# Minibinder mutations against heat shock protein 15

Target, bacterial heat shock protein 15: MQGETAKVRLDKWLWAARFFKTRQLACEAINGGKVHLNGQRTKPGKEIKAGSQLRIHKGSLEWELEVKVAASKRRPAEEAKTFYVESEESFLRRQRLTQELREQRAVEPHSMRGKPSKRDRRMIHRFTAKGE

Starting minibinder: QYSWLSKKGRKAARLFKKRYKRKAKKNPVKEDDVFDIIMAQKSLLSSMSKSEIADFMRYVREVVKELGGSSESFEDLDFIEEIYMDLLEQ

The predicted pose of the binder on its target:
Amino acid sequence: MQGETAKVRLDKWLWAARFFKTRQLACEAINGGKVHLNGQRTKPGKEIKAGSQLRIHKGSLEWELEVKVAASKRRPAEEAKTFYVESEESFLRRQRLTQELREQRAVEPHSMRGKPSKRDRRMIHRFTAKGE
Amino acid sequence: QYSWLSKKGRKAARLFKKRYKRKAKKNPVKEDDVFDIIMAQKSLLSSMSKSEIADFMRYVREVVKELGGSSESFEDLDFIEEIYMDLLEQ
């Protein structure tokens, strides 16, 4: 009987797959329209399964992925990566953005490192938080 | 009945039990339902100290054991600890 595919709530899966540090943050992201399921806005309690398509916005980064495991428990990062397959386009786009911001940082003049602006501090903070 | 709870803790406890019982009348309460019931009070909970939250979560465990203790809906209470850790991260 093929109908016994495991299901999990979207908010719990996002936490289990380590896209958000807490389940509450996952709920907030879904309610704020930062997570689309099969091309549409959705609710934290919507159930997903292997084959579900997700688009996840987190800060300036975006993931487009297919769920492979309906995980309901949070696991170490290397295991969590097995819970989904990210599209090649999504991966390359994120990789390119990350590299561009590293290059901006590396070419800043020495004299500009003394007192970064409020905006510069926010950008540095965002990259550090997202590198996890 | 629970004198060890703070004033805010007693308010949170009253609301939790009321919503739990309301849910239980319709269907067996699931782990995700407990999460939803607790998070419906996020504003109140965010105003509470870590000690007050710990006491509230102790109350939650007691209610789940009392009202769901003979229920096969909860294999164990580990999910309550997961919710508690979620609240502490806020």

All structures and binding changes here were predicted by computation rather than measured.

## F35→W and Q90→N

In the starting binder, the initial lead, F35 on helix 2 lay against target R23 and C27, while Q90 at the chain's end grazed target Q24. Where F35→W and Q90→N were made, predicted affinity fell steeply. The binder could not be placed reliably on the target. Tryptophan may be too bulky here, though either mutation could be responsible.

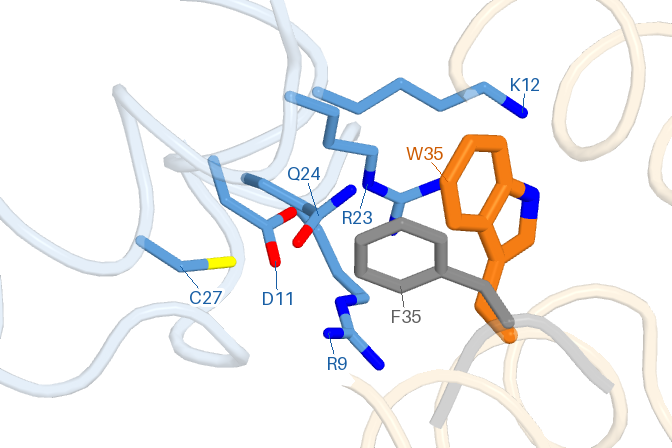
F35→W overlaid on the lead's pose, with the old side chain gray, the new one orange, and target R9, D11, K12, R23, Q24 and C27 blue. Throughout, dashed lines are the polar contacts of just the one model drawn; only those that persist from model to model count as bonds in the text.

## D32→Q and Q90→Y

Binder D32, on helix 2, touched target R9 and formed salt bridges with K12 and R23; binder Q90 brushed target Q24. The D32→Q, Q90→Y variant was predicted to be a far worse binder than the current lead. No dependable complex emerged. Neutral glutamine cannot form salt bridges, a likely cost, although tyrosine may have contributed.

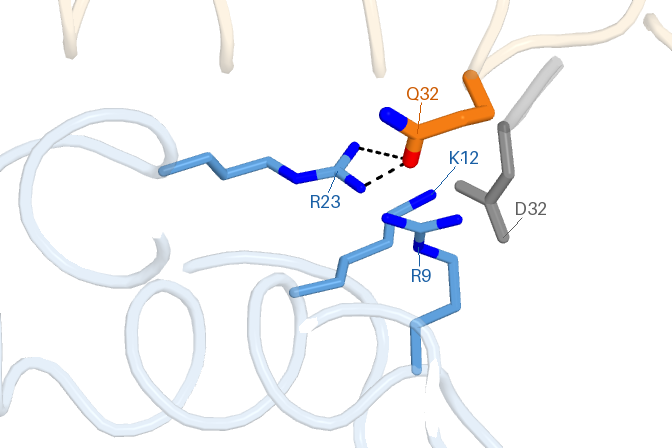
D32→Q beside target R9, K12 and R23.

## K42→Y

Binder K42, on helix 2, rested against target Q24 and paired with E28. After K42→Y, the modelled binder held the target much more loosely than the current lead did. Tyrosine still touched Q24 but lost the salt bridge, and Q24 also lost its packing with binder M39 and a hydrogen bond with binder D86. The ring probably disturbed neighbouring contacts besides removing a charge.

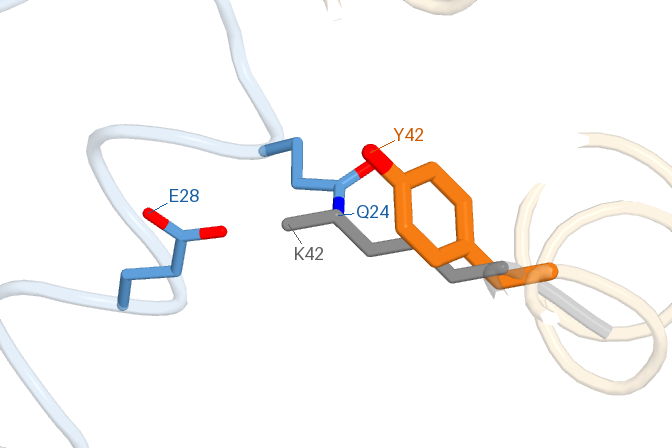
K42→Y with target Q24 and E28.

## E82→D

Binder E82, on helix 4, lay against target W15 and formed a salt bridge with K73. In this design, E82→D rendered the binder stickier in the prediction, making it the current lead. Aspartate kept the W15 contact but gave up the bridge. The shorter acid may fit better, though the contacts alone do not explain the gain.

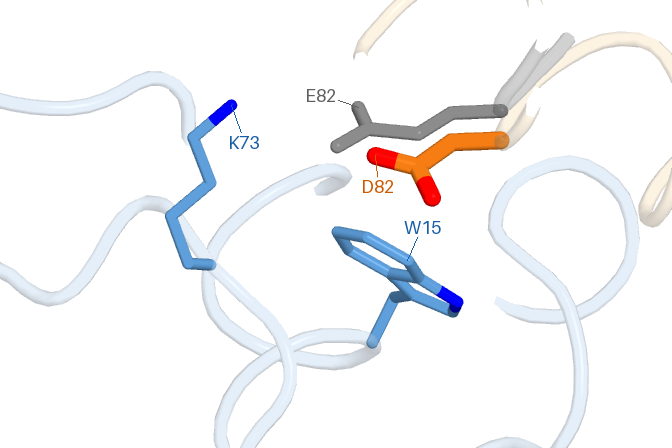
E82→D with target W15 and K73.

## E31→R and F35→L

On helix 2, binder E31 paired with target K12, and binder F35 covered target R23 and C27. The computed outcome for E31→R with F35→L, compared with the current lead, was a large loss. The binding arrangement became uncertain. Arginine would put a positive charge beside K12, and leucine lacks the flat aromatic face; either could have hurt.

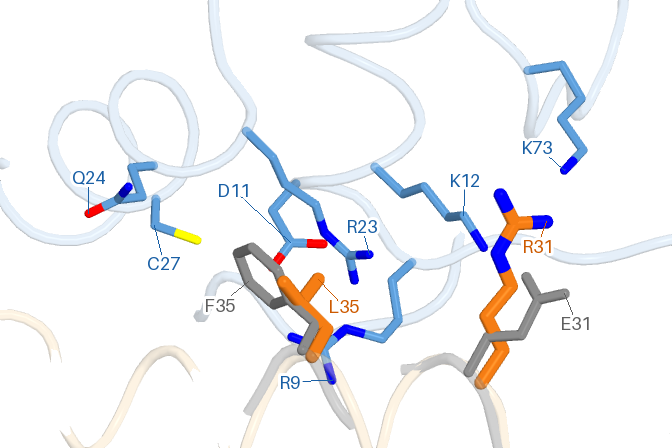
F35→L and E31→R overlaid on the lead's pose, among target residues including K12, R23, C27 and K73.

## D82→N and L87→I

On helix 4, binder D82 contacted target W15, and binder L87 only skimmed target Q24. With D82→N and L87→I in place, predicted affinity dropped sharply. No trustworthy pose was found. Removing an acid near target K73 may have weakened the attraction, while branched isoleucine generally suits helices less well than leucine.

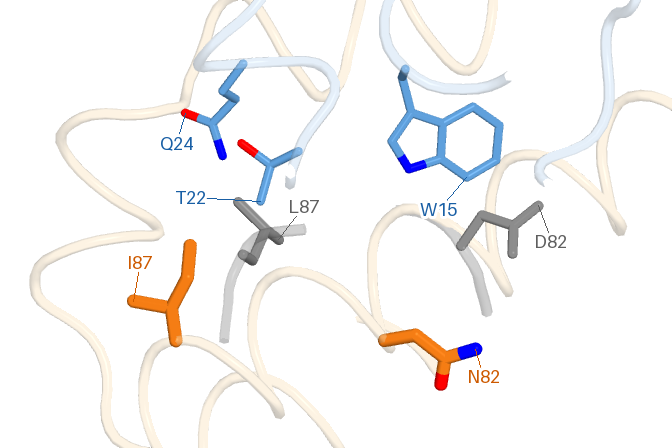
L87→I and D82→N overlaid on the lead's pose, with target W15, T22 and Q24.

## E31→R and Q90→N

Binder E31 formed a salt bridge with target K12, and in this lead binder Q90 rested on target Q24. The E31→R, Q90→N variant was computed to bind far worse than the current lead. Its placement was unresolved. Both designs containing R31 fared badly, consistent with repulsion from K12, but neither isolated that mutation.

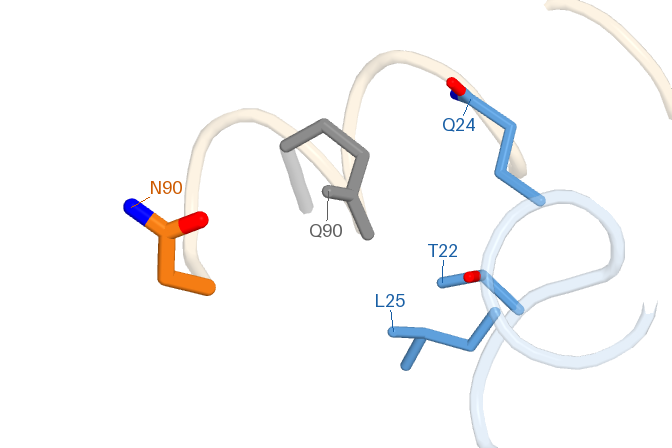
Q90→N overlaid on the lead's pose, with target T22, Q24 and L25.

## D32→Y and D86→N

Binder D32 bridged target K12 and R23. Binder D86, on helix 4, touched target T22 and Q24, hydrogen bonding to the Q24 side chain and the backbone of R23 and Q24. After D32→Y and D86→N, the binder was expected to grip much more loosely than the current lead. It had no reliable bound position, plausibly because two well-connected acids were neutralized at once.

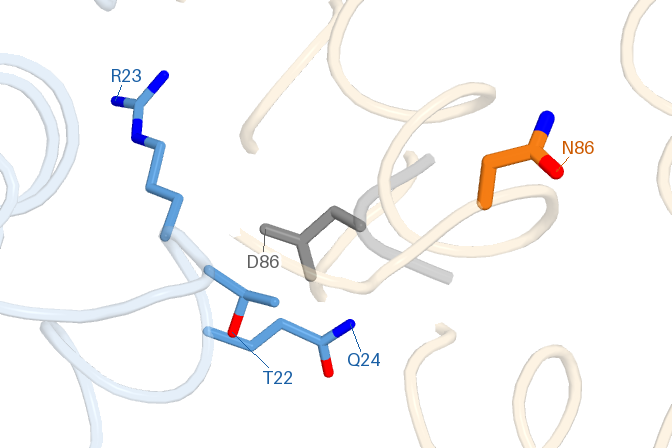
D86→N overlaid on the lead's pose, with target T22, R23 and Q24.

## D36→S and D86→P

Binder D36, on helix 2, paired with target R9, while binder D86 held the target backbone at R23 and Q24. Together, D36→S and D86→P made the modelled binder far less sticky. The complex was poorly defined. Serine lacks the charge, and proline could both remove hydrogen bonds and distort helix 4; their shares of the loss are unknown.

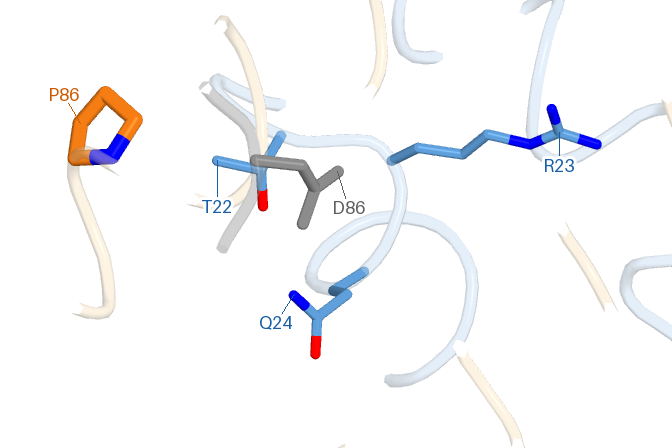
D86→P overlaid on the lead's pose, with target T22, R23 and Q24.

## M48→F and S73→P

Binder M48 and S73 sat in loops, without lasting target contact. Against the current lead, the predicted result of M48→F with S73→P was a gain, and both were carried forward. Neither new residue engaged the target consistently, so direct contacts offer no explanation. Proline might stiffen its loop, or phenylalanine might improve the binder's internal packing.

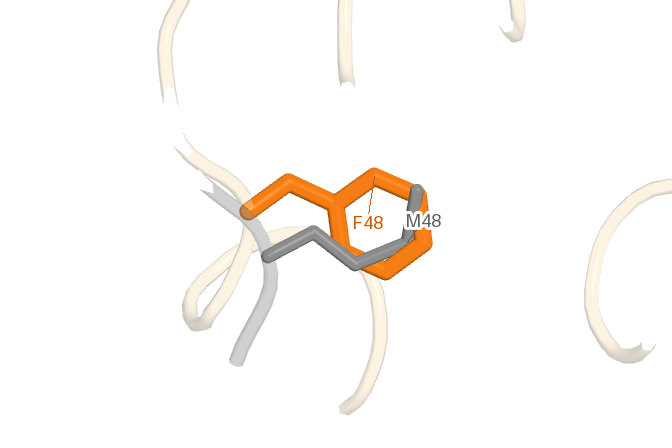
M48→F, with no target residue near enough to be drawn.

## D82→W

Binder D82 lay against the ring of target W15. Where D82→W was made, computed affinity plunged. The binder found no convincing placement, so nothing suggested that the two tryptophans stacked. This position seems to prefer a small acid to a large, neutral ring.

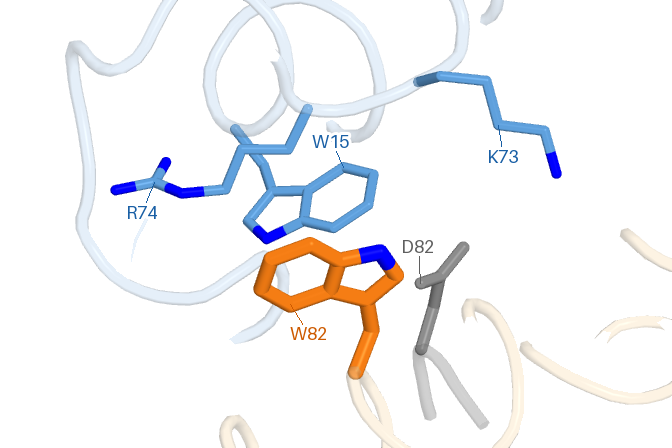
D82→W overlaid on the lead's pose, with target W15, K73 and R74.

## A24→I and L87→E

Binder A24, on helix 1, made no persistent target contact, and binder L87 grazed target Q24. The A24→I, L87→E variant was a much poorer predicted binder than the current lead. Its pose was uncertain, and the sparse original contacts do not explain why. Enlarging an alanine or charging a leucine site may have unsettled the binder's fold.

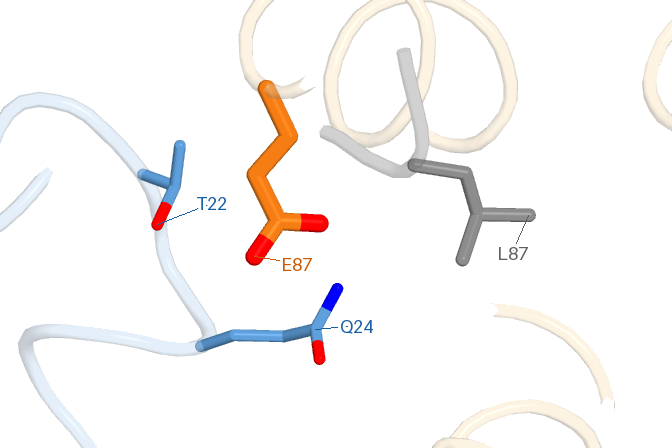
L87→E overlaid on the lead's pose, with target T22 and Q24.

## D86→H

Binder D86 nestled against target T22, R23 and Q24, hydrogen bonding to the last two. After D86→H alone, the predicted hold was far looser than the current lead's. No credible complex resulted. A compact carboxylate probably suits the exposed backbone NH groups at the start of this target helix, a role that bulkier histidine would fill poorly.

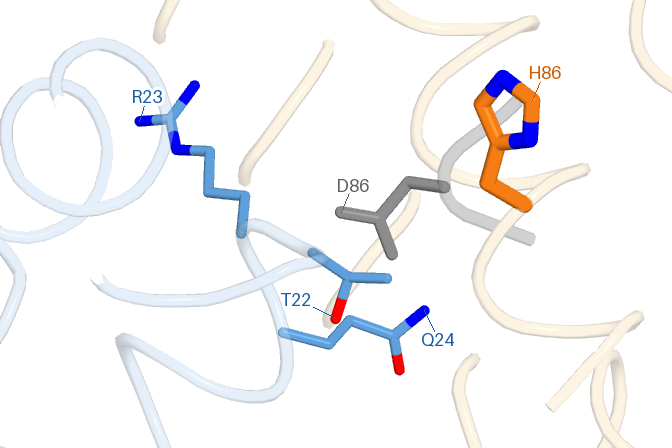
D86→H overlaid on the lead's pose, with target T22, R23 and Q24.

## F35→D

The ring of binder F35 pressed against target R23 and C27. By itself, F35→D left the binder much less sticky in the model. Its position on the target could not be established. Although an acid might seem a natural partner for R23, this spot apparently needs nonpolar surface against the cysteine and the arginine's hydrocarbon stem.

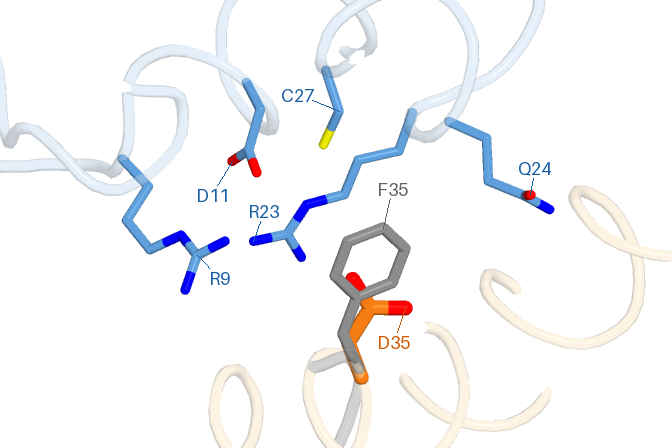
F35→D overlaid on the lead's pose, with target R9, D11, R23, Q24 and C27.

## F35→I and M39→P

Binder F35 contacted target R23 and C27; one helical turn along, binder M39 touched target Q24. Relative to the current lead, F35→I with M39→P gave a heavy predicted loss. No clear binding mode remained. Isoleucine may not replace the ring's packing, and proline could kink helix 2, which carries much of the interface.

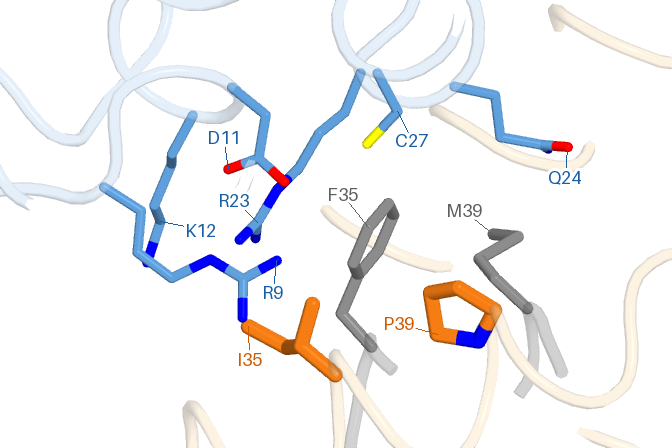
F35→I and M39→P overlaid on the lead's pose, among target residues including R23, Q24 and C27.

## F79→Y and E89→Q

On helix 4, binder F79 had no stable target contact, while binder E89 formed a salt bridge with target K21 and touched T22. With F79→Y and E89→Q, expected affinity fell a long way. Tyrosine just reached target K73. Glutamine kept the T22 contact but offered K21 only a hydrogen bond, and binder D86 stopped packing against target R23. The lost charge is a plausible cause, though it was not tested alone.

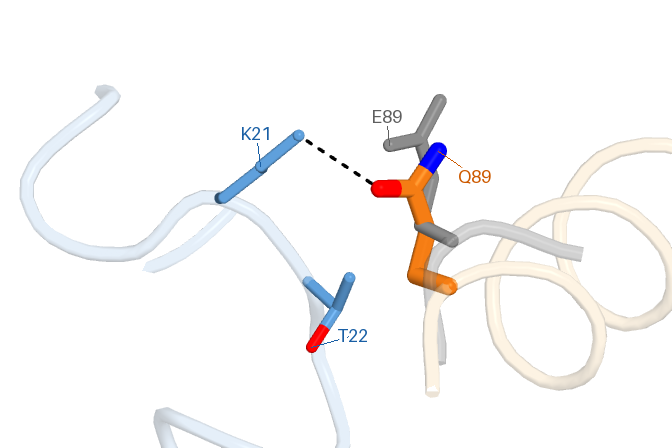
E89→Q with target K21 and T22.

## D82→N

Binder D82, resting on target W15, became asparagine again, this time with no accompanying mutation. The D82→N variant was modelled as a far worse binder than the current lead. The pose shifted, N82 had no lasting target contact, and binder D86 lost its packing against target R23. Since asparagine is nearly the same size as aspartate, the negative charge appears to matter.

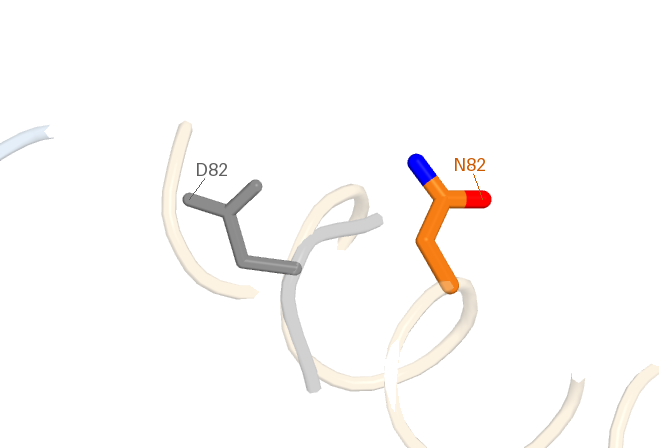
D82→N with the old binder overlaid on the new pose and no target residue near enough to be drawn.

## E31→D and F35→A

Binder E31 reached target K12, and binder F35 sat against target R23 and C27. After E31→D and F35→A, the computed grip was much weaker than the current lead's. The binder could not be positioned with confidence. Alanine removes most of the packing surface, and aspartate, although still negative, might fall short of K12.

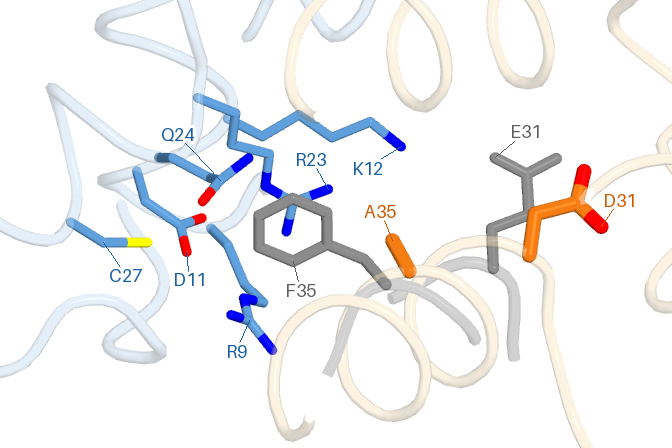
F35→A and E31→D overlaid on the lead's pose, among target residues including K12, R23 and C27.

## D55→N and D78→S

Binder D55, on helix 3, had no regular target contact, and binder D78, on helix 4, lightly brushed target K73. In this design, D55→N and D78→S rendered the binder stickier by prediction, and both were kept. N55 still made no consistent contact, but S78 hydrogen bonded to K73. Binder D82 gained a salt bridge to that lysine, while binder D86 lost its packing against target R23. Serine may help orient K73 toward D82, although a contribution from N55 cannot be excluded.

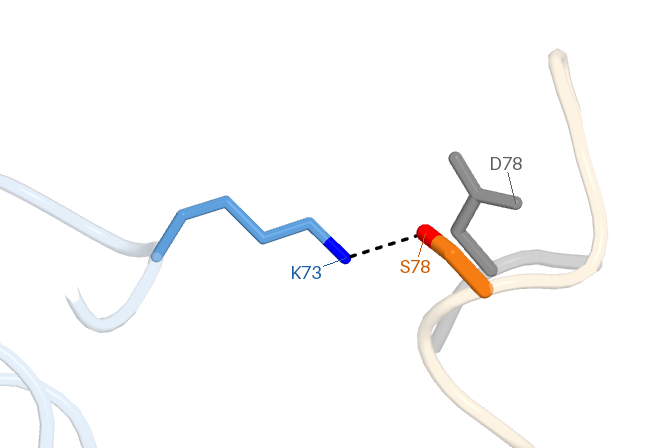
D78→S with target K73.

## E82→D, M48→F, S73→P, D55→N and D78→S together

The best design overall carried these five mutations and was predicted to bind far better than the starting binder, with a confidently modelled interface.

Final sequence: QYSWLSKKGRKAARLFKKRYKRKAKKNPVKEDDVFDIIMAQKSLLSSFSKSEIANFMRYVREVVKELGGSSEPFEDLSFIEDIYMDLLEQ

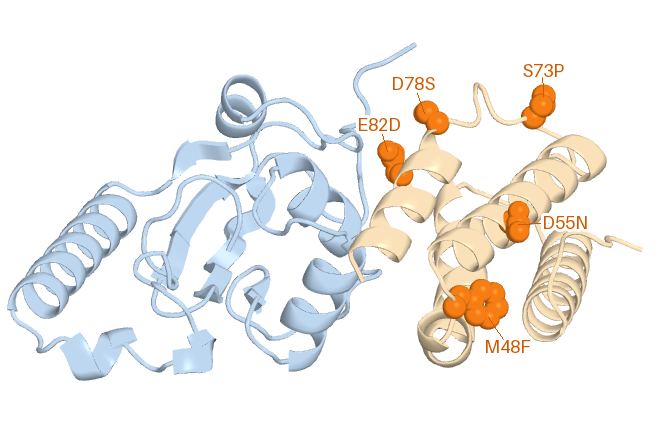
The whole final complex, with the target pale blue, the binder pale orange and the mutated side chains as orange spheres.

## What the predictions favor

The predictions favor acidic side chains on binder helices 2 and 4, facing the target's lysines and arginines. On helix 2, that means E31, D32 and D36 opposite target R9, K12 and R23, with nonpolar packing from binder F35 on target R23 and C27 and from binder M39 on target Q24. Every design replacing F35 fared much worse, although only aspartate was tried alone.

On helix 4, they favor aspartate at 86 for the target backbone at R23 and Q24, aspartate at 82 beside target W15 and K73, and glutamate at 89 for target K21. Binder S78 added a hydrogen bond to target K73, but its predicted benefit came jointly with binder N55, just as the binder's loop residues F48 and P73 were only tested as a pair.

The predictions argue against neutralizing or reversing the acids that form salt bridges, placing rings at binder positions 82 or 86, and putting proline in either contact helix. Tyrosine at binder position 42 was also disfavored, even though K42 was not among the final design's contacts.